User: The target is a type II toxin-antitoxin system HicA family toxin from Bradyrhizobium.

Target sequence: MSQIDKLKDSFGDCRGTYRYRDFERLITAMGFAQLRAGKTGGSRRKFMHGMTKSMIFLDEPHDGEMRPAMVRRLQEQLENLGLL

Starting antibody Fv, numbered sequentially along each chain: VH: DVQLQESGPSLVKPSQTLSLTCSVTGDSITVYLLSWIRKFPGNRLEYMGYVTYSGRTNYNPSLKSRISITRDTSKNQYYLDLNSVTTEDTATYYCANSNFDYWGQGTLVTVSA VL: DIVLTQSPATLSVTPGNSVSLSCRASQSVDIFLHWYQQKSHESPRLLIKYISQSDSGIPSRFSGSGSGTDFTLSINSVETEDFGMYFCQQKDGSTPTFGGGTKLEIK

Computed backbone of the complex, before any changes:
Amino acid sequence: MSQIDKLKDSFGDCRGTYRYRDFERLITAMGFAQLRAGKTGGSRRKFMHGMTKSMIFLDEPHDGEMRPAMVRRLQEQLENLGLL
Amino acid sequence: DVQLQESGPSLVKPSQTLSLTCSVTGDSITVYLLSWIRKFPGNRLEYMGYVTYSGRTNYNPSLKSRISITRDTSKNQYYLDLNSVTTEDTATYYCANSNFDYWGQGTLVTVSA
Amino acid sequence: DIVLTQSPATLSVTPGNSVSLSCRASQSVDIFLHWYQQKSHESPRLLIKYISQSDSGIPSRFSGSGSGTDFTLSINSVETEDFGMYFCQQKDGSTPTFGGGTKLEIK
């Protein structure tokens, strides 16, 4: 099982906080790319999947930890896309 | 790292169904979405469609009535079926991952009477 | 479908010289423009993603630039292993499309 496979399982099973860098690595492996931050500035992040064109929006957490509500929203979004 | 390998017949007769398999070995997570692409004689590349890990599909509208892409996640295999082929479907067929940074070696399929 | 027009169709170059390959889109493709190399009897190899980002392991002599509809792949000091086909690809539209390619050959 690869490191990215482990990230998929840990994010899919996560019920608490999750490290932002690990989430970013996971969705990049799935096919998302971060769009230019210059339009929004600050902590706001925008990702687009190169094939499905689905968008992920989130505020990068200041302490590097995504809160449970954000984790749950993103789990549901990825599941609905068939990526999780 | 992941390796992709296409397999299937090299010759198909017109009106038949072209059926190919893409076998995935190694780091399977980088193939969350598997695409099929073909290269015609004359170096024209055409995206055909994709299937996601959960089985959702997207097809090139030009092929939508004839194409089916499926997968068997227990075997790490992905399948392309293209119905009612003509000589215009002669091409080298590739599978590739979500980011198109891993491609199979390609398999030439000739459609000929 | 978004049409990508690559020029020139063939580019002859002496190793050591630098070249630029053009890709023009029929409509804006935002940042979703990618470049691939394909040598004889090989599968395509991703070189540049999102206009200007090198893929892992790509030599620094390859670079991409452009915006909107006009894009360029530059190869600084071409090496003999660089000869082959180069394709641009867009993933902004609902159907990804590829350019017709530029053949880079030894002069």

Advisor: All structures and binding changes here are a model's predictions, not observations.

User: The first round changes VH I to R at position 29 and S to T at 54, and VL G to N at 93 and P to I at 96. What do the old residues touch?

Advisor: VH I29 lies against target I4, D5 and K8, and VH S54 shares a backbone hydrogen bond with target G82. VL G93 grazes target K53, and VL P96 meets target M51. The mutations are expected to hurt. The model cannot place the variant reliably, so the cause is unclear.

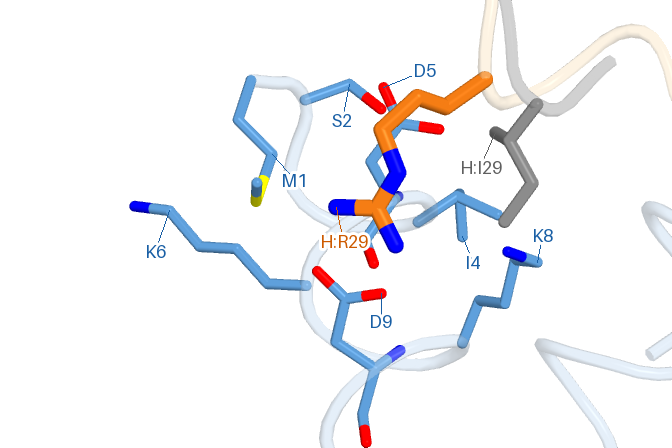
VH I to R at position 29, overlaid on the earlier pose near target I4, D5 and K8, with the old side chain gray, the new orange and the target blue. Dashes in these pictures mark polar contacts in a single prediction; the text follows the consensus of the predictions, so the two can differ.

User: What about VH Y to W at position 32 with VL K to L at 91?

Advisor: VH Y32 contacts target K8, M30 and L83, while VL K91 touches target M51 and hydrogen-bonds to K53 through its backbone. The pair is predicted to improve binding greatly and becomes the template. VH W32 reaches target L26 alongside K8 and M30, and VL L91 meets target G50, keeping the backbone bond. A larger ring and an uncharged neighbor for target K53 could both contribute.

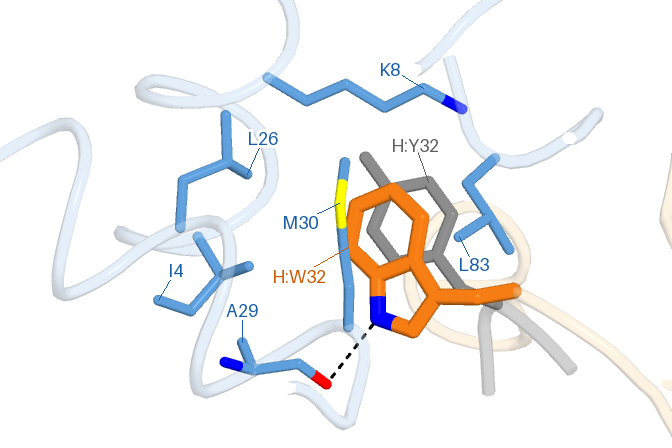
VH Y to W at position 32, among target K8, L26, M30 and L83.

User: And VH L to I at position 33 with F to W at 100?

Advisor: Both old residues rest on target M51. The variant is superior by the score and is the new template. Both replacements keep that contact, and VH I33 adds target L83. VH S28 and T30 also gain hydrogen bonds to target S2 and D5, though some contacts elsewhere go. A closer nonpolar fit may be part of the reason.

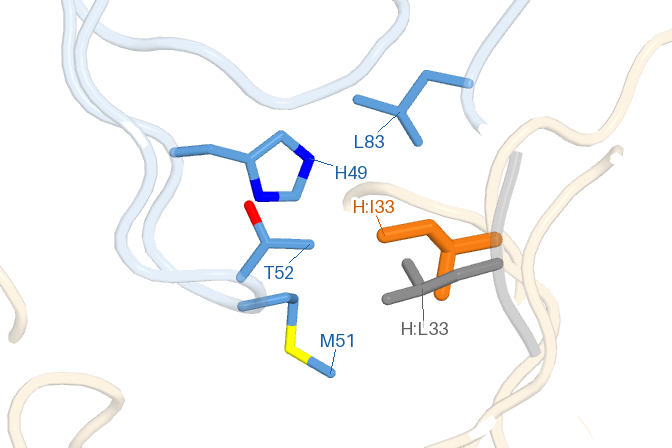
VH L to I at position 33, near target M51 and L83.

User: How about VH S to F at position 28 and VL Y to N at 50?

Advisor: VH S28 hydrogen-bonds to target S2 and D5, and VL Y50 covers target A33. This design is far less likely to bind, by the model. VH F28 finds no stable partner and VL N50 only brushes A33, so a polar anchor and a ring contact seem lost together.

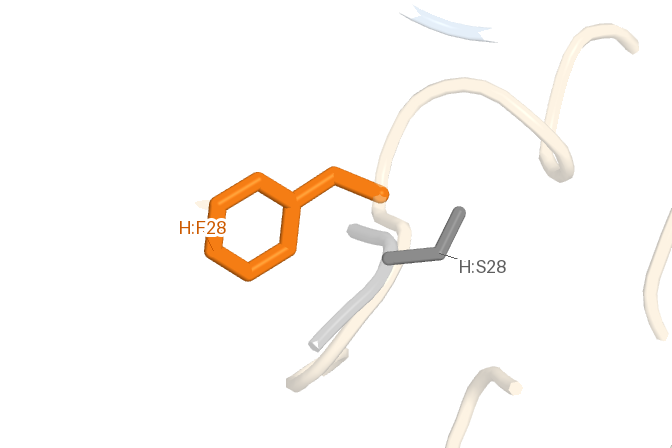
VH S to F at position 28, with the old binder overlaid on the new pose and no target residue near enough to draw.

User: What of VH T to M at position 52 with VL S to T at 94?

Advisor: VH T52 touches target G82 and hydrogen-bonds to its backbone; VL S94 has no lasting contact. The pair is expected to reduce affinity sharply. VH M52 meets target T52 instead, and VL T94 stays free. VH S28 and Y53 lose hydrogen bonds to target S2 and G82, which may contribute.

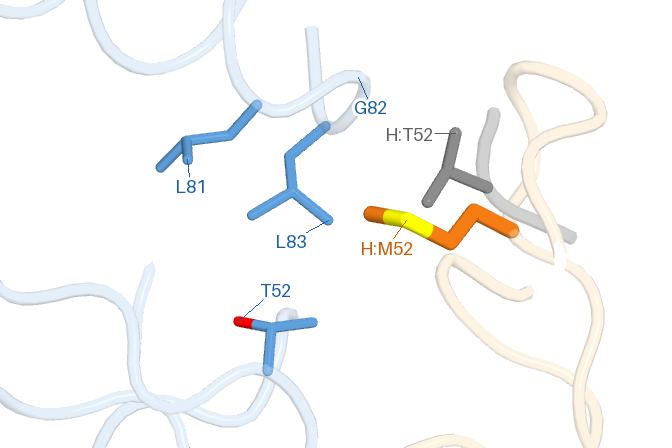
VH T to M at position 52, near target T52 and G82.

User: Next come VH W to F at position 32 and Y to R at 53, with VL L to A at 91 and D to F at 92.

Advisor: VH W32 sits among target I4, K8, L26, A29, M30 and L83, hydrogen-bonding to L83's backbone. VH Y53 contacts target G82, L83 and L84. VL L91 rests on target M51, and VL D92 skims target M48 and K53. The set is predicted to impair binding. VH F32 keeps the packing but cannot donate the bond, VH R53 only grazes G82, and VL A91 loses M51. These losses probably outweigh VL F92 settling on M48.

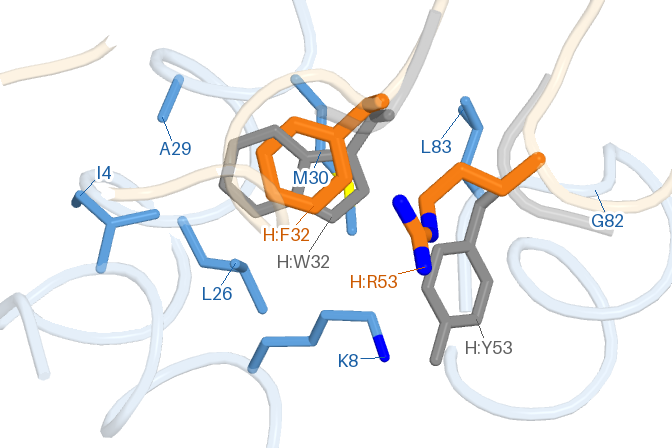
VH W to F at position 32 and Y to R at 53, near target K8, M30, G82 and L83.

User: And VH D to E at position 27, Y to M at 50 and Y to F at 53, plus VL F to W at 32?

Advisor: VH D27 and Y53 make backbone bonds to target S2 and G82, respectively. VH Y50 lies on target M51, and VL F32 on target M48 and G50. The result is far inferior by the score. Every replacement makes contact, but both bonds go and the binder shifts. VH W32 leaves target K8 and L26, a plausible cost.

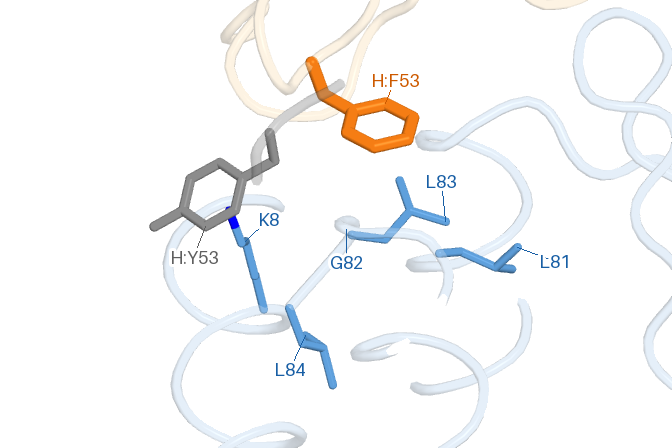
VH Y to F at position 53, beside target G82 and L83.

User: What about VH S to A at position 28 and T to L at 30, with VL L to I at 91 and G to N at 93?

Advisor: VH S28 and T30 both hydrogen-bond to target D5, and the VL L91 and G93 backbones to target K53. These mutations are expected to hurt. The binder moves: VH A28 meets target Q3 and I4, VH L30 hardly touches, VL I91 bonds to target M51, and VL N93 makes only glancing contacts. The new contacts apparently cannot replace the D5 and K53 bonds.

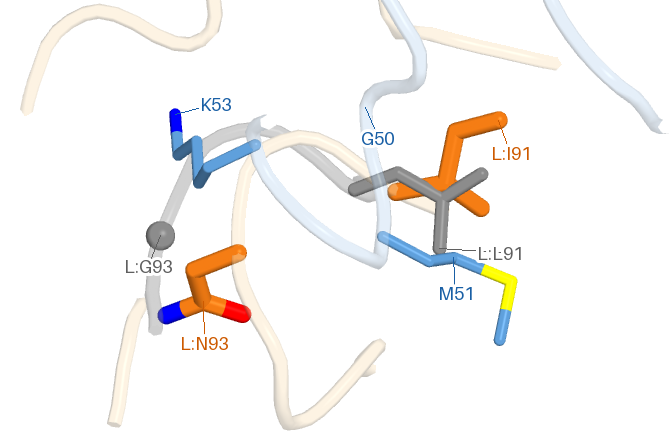
VL L to I at position 91 and G to N at 93, by target G50, M51 and K53.

User: How do VH S to N at position 28 and T to D at 52 fare?

Advisor: VH S28 bonds to target S2 and D5, and VH T52 to target G82. The pair is predicted to impair binding severely. VH N28 just reaches D5, VH D52 has no steady partner, and the pose shifts. Polarity alone seems insufficient to preserve these bonds.

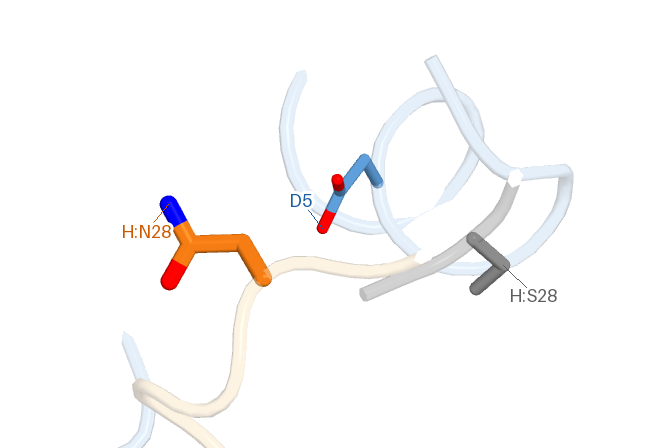
VH S to N at position 28 near target D5, with the old binder overlaid on the new pose.

User: What about VH T to M at position 52 and S to T at 98, with VL D to L at 92 and S to T at 94?

Advisor: VH T52 holds target G82, VH S98 brushes target A29, M30 and M51, VL D92 skims target M48 and K53, and VL S94 is free. The combination is expected to enhance affinity and becomes the template. VH M52 contacts target T52 and L83, VH T98 settles on M30, and both VL residues touch only lightly. The mutations at 52 and 94 scored much worse alone, so VH T98, VL L92 or both appear to make the difference.

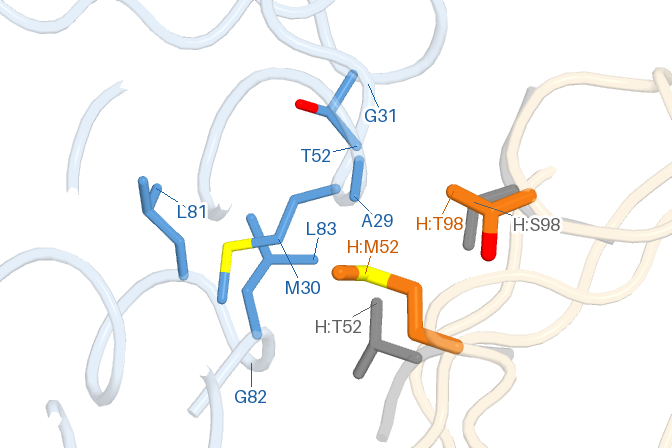
VH T to M at position 52 and S to T at 98, near target M30, T52 and L83.

User: And VH W to Y at position 32 with VL L to K at 92?

Advisor: VH W32 fills its pocket and bonds to target L83, while VL L92 grazes target M48 and K53. The variant is much less likely to bind, by the model. VH Y32 loses target I4, L26 and that bond. VL K92 still barely makes contact, though its charge near K53 could add to the cost.

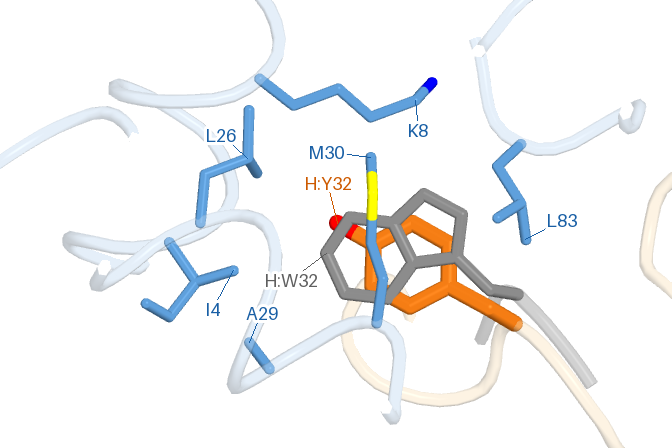
VH W to Y at position 32, among target I4, K8, L26, M30 and L83.

User: What of VH I to Y at position 29 and Y to D at 53?

Advisor: VH I29 now only brushes target D5, and VH Y53 has no stable contact. Predicted binding is essentially unchanged, so the template stays. VH Y29 leans on D5 and VH D53 grazes target K8 and G82, but VH T30 loses contacts with D5 and K8, perhaps cancelling any gain.

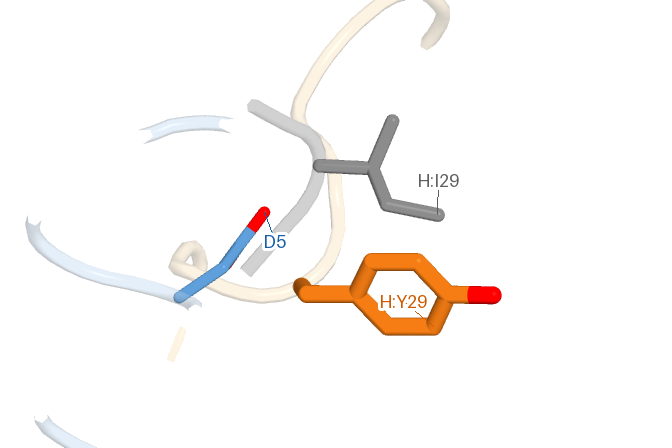
VH I to Y at position 29, beside target D5.

User: Next are VH T to N at position 30 and Y to D at 50.

Advisor: VH T30 bonds to target D5 and touches K8; VH Y50 rests on target M51. The pair is expected to hurt badly. VH N30 merely grazes target I4. VH D50 still meets M51, but a carboxylate probably suits that nonpolar side chain poorly.

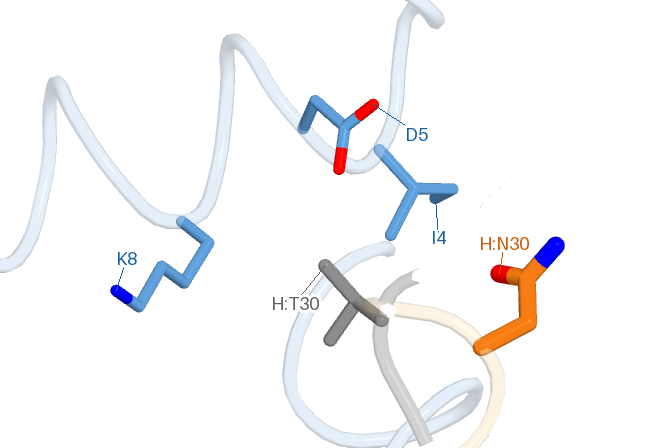
VH T to N at position 30, near target I4, D5 and K8.

User: How about VH Y to M at position 50, S to R at 54 and R to S at 56, with VL Y to W at 50?

Advisor: VH Y50 and S54 touch target M51 and G82, respectively. VH R56 bonds to the backbone of target N80 and L81, and VL Y50 covers target A33. The design is far inferior by the score. In a shifted pose, VH R54 bonds to target L84 and VL W50 adds target G50. However, VH M50 nearly loses M51 and VH S56 holds nothing steadily, likely the greater effects.

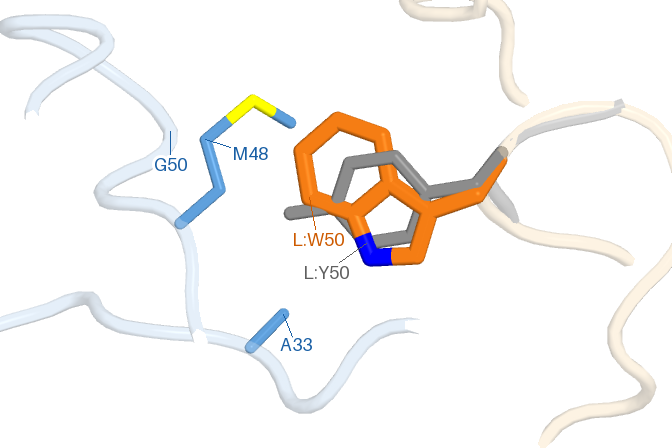
VL Y to W at position 50 near target A33 and G50, with the old binder overlaid on the new pose.

User: And VH S to F at position 28, with VL I to W at 31, Y to F at 50 and L to F at 92?

Advisor: VH S28 bonds to target S2. VL I31 touches target L35, VL Y50 target A33, and VL L92, faintly, target M48 and K53. The set is expected to reduce affinity. VH F28 meets target D5, VL W31 moves to target R36, VL F50 keeps A33, and VL F92 engages M48 and K53. The added rings may not repay losing S2 and L35.

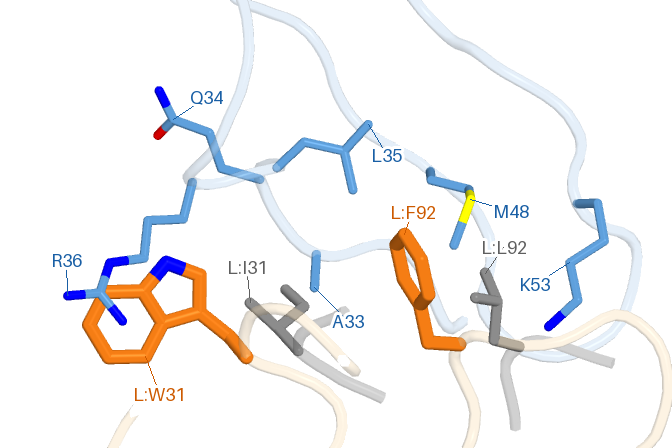
VL I to W at position 31 and L to F at 92, near target L35, R36, M48 and K53.

User: What about VH Y to T at position 50 and S to M at 54?

Advisor: VH Y50 lies on target M51 and VH S54 on target G82. The pair is predicted to impair binding strongly. Both contacts survive, but VH W32 loses target I4 and K8, suggesting an indirect effect on the pocket.

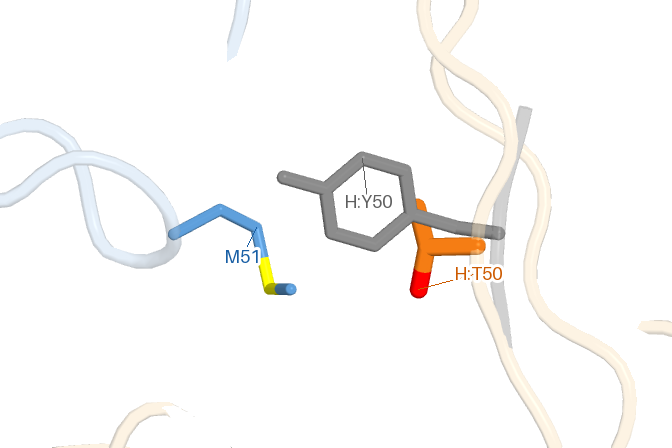
VH Y to T at position 50 beside target M51, with the old binder overlaid on the new pose.

User: And reverting VH M to T at position 52 and W to F at 100?

Advisor: VH M52 touches target T52 and L83, and VH W100 target M51. The reversion is less likely to bind, by the model. VH F100 keeps M51, but VH T52 does not regain target G82. At least one of the larger side chains seems useful in this template.

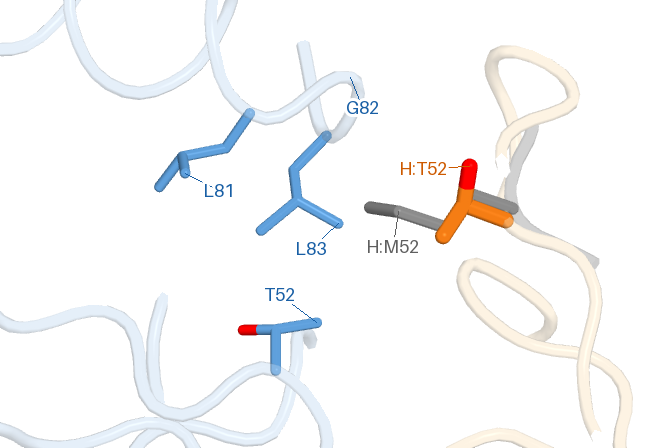
VH M to T at position 52, near target T52, G82 and L83.

User: What of VH S to A at position 28, T to S at 30, W to F at 32 and R to Y at 56?

Advisor: VH S28, T30, W32 and R56 hydrogen-bond to target S2, D5, L83 and the N80–L81 backbone, respectively. The mutations are expected to hurt. Only VH S30 keeps a bond, and VH F32 also loses packing against target L26 and L83. The thinner polar network probably contributes.

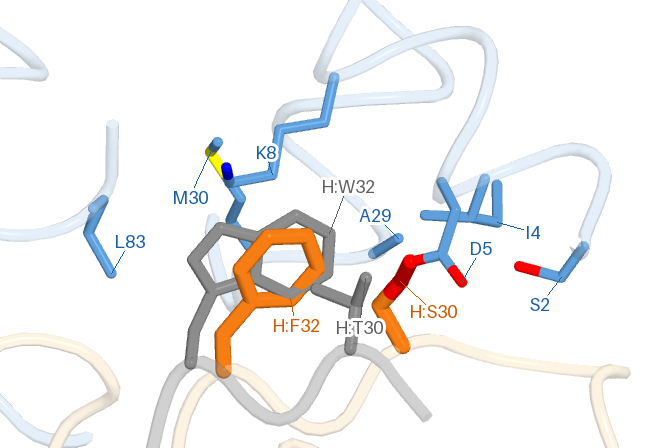
VH T to S at position 30 and W to F at 32, near target D5, K8, M30 and L83.

User: Which design is best overall?

Advisor: The template from round ten is far superior to the start by the score, with a confidently predicted interface. It carries VH W32, I33, M52, T98 and W100, and VL L91, L92 and T94.

Its sequence: VH: DVQLQESGPSLVKPSQTLSLTCSVTGDSITVWILSWIRKFPGNRLEYMGYVMYSGRTNYNPSLKSRISITRDTSKNQYYLDLNSVTTEDTATYYCANTNWDYWGQGTLVTVSA VL: DIVLTQSPATLSVTPGNSVSLSCRASQSVDIFLHWYQQKSHESPRLLIKYISQSDSGIPSRFSGSGSGTDFTLSINSVETEDFGMYFCQQLLGTTPTFGGGTKLEIK

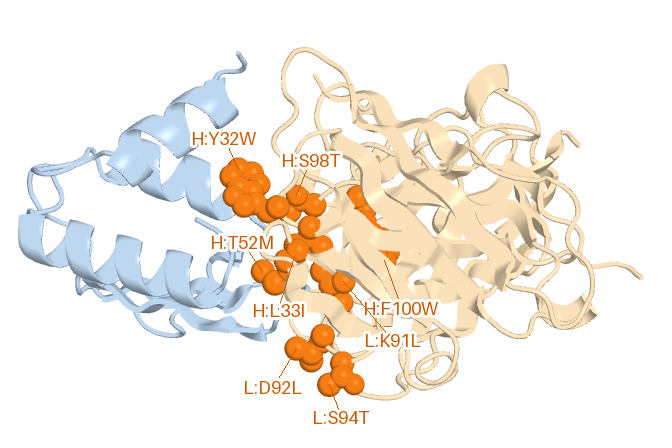
The final complex, with the target pale blue, the binder pale orange and the side chains that differ from the start as orange spheres.

User: What does this target want from a binder?

Advisor: Mutations always came in groups, so individual preferences are inferences. The predictions favor tryptophan at VH 32, filling the pocket around target L26 and M30 while bonding to L83's backbone. They favor nonpolar and aromatic cover for target M51 from VH I33, Y50 and W100 and VL L91. VH M52 and T98 add packing in this combination, while VL I31, F32 and Y50 cover the patch at target A33, L35 and M48.

Around this core, they favor small hydroxyl side chains at VH 28 and 30 for target S2 and D5, and arginine at VH 56 for the target backbone at N80 and L81. Backbone bonds from VH N99 to target T28 and A29, and from VL 91 and 93 to target K53, complete the interface.

They argue against shrinking VH W32 or replacing VH S28, T30, Y50 or R56. Every variant that does so scores worse, and those lacking VH Y50 score far worse.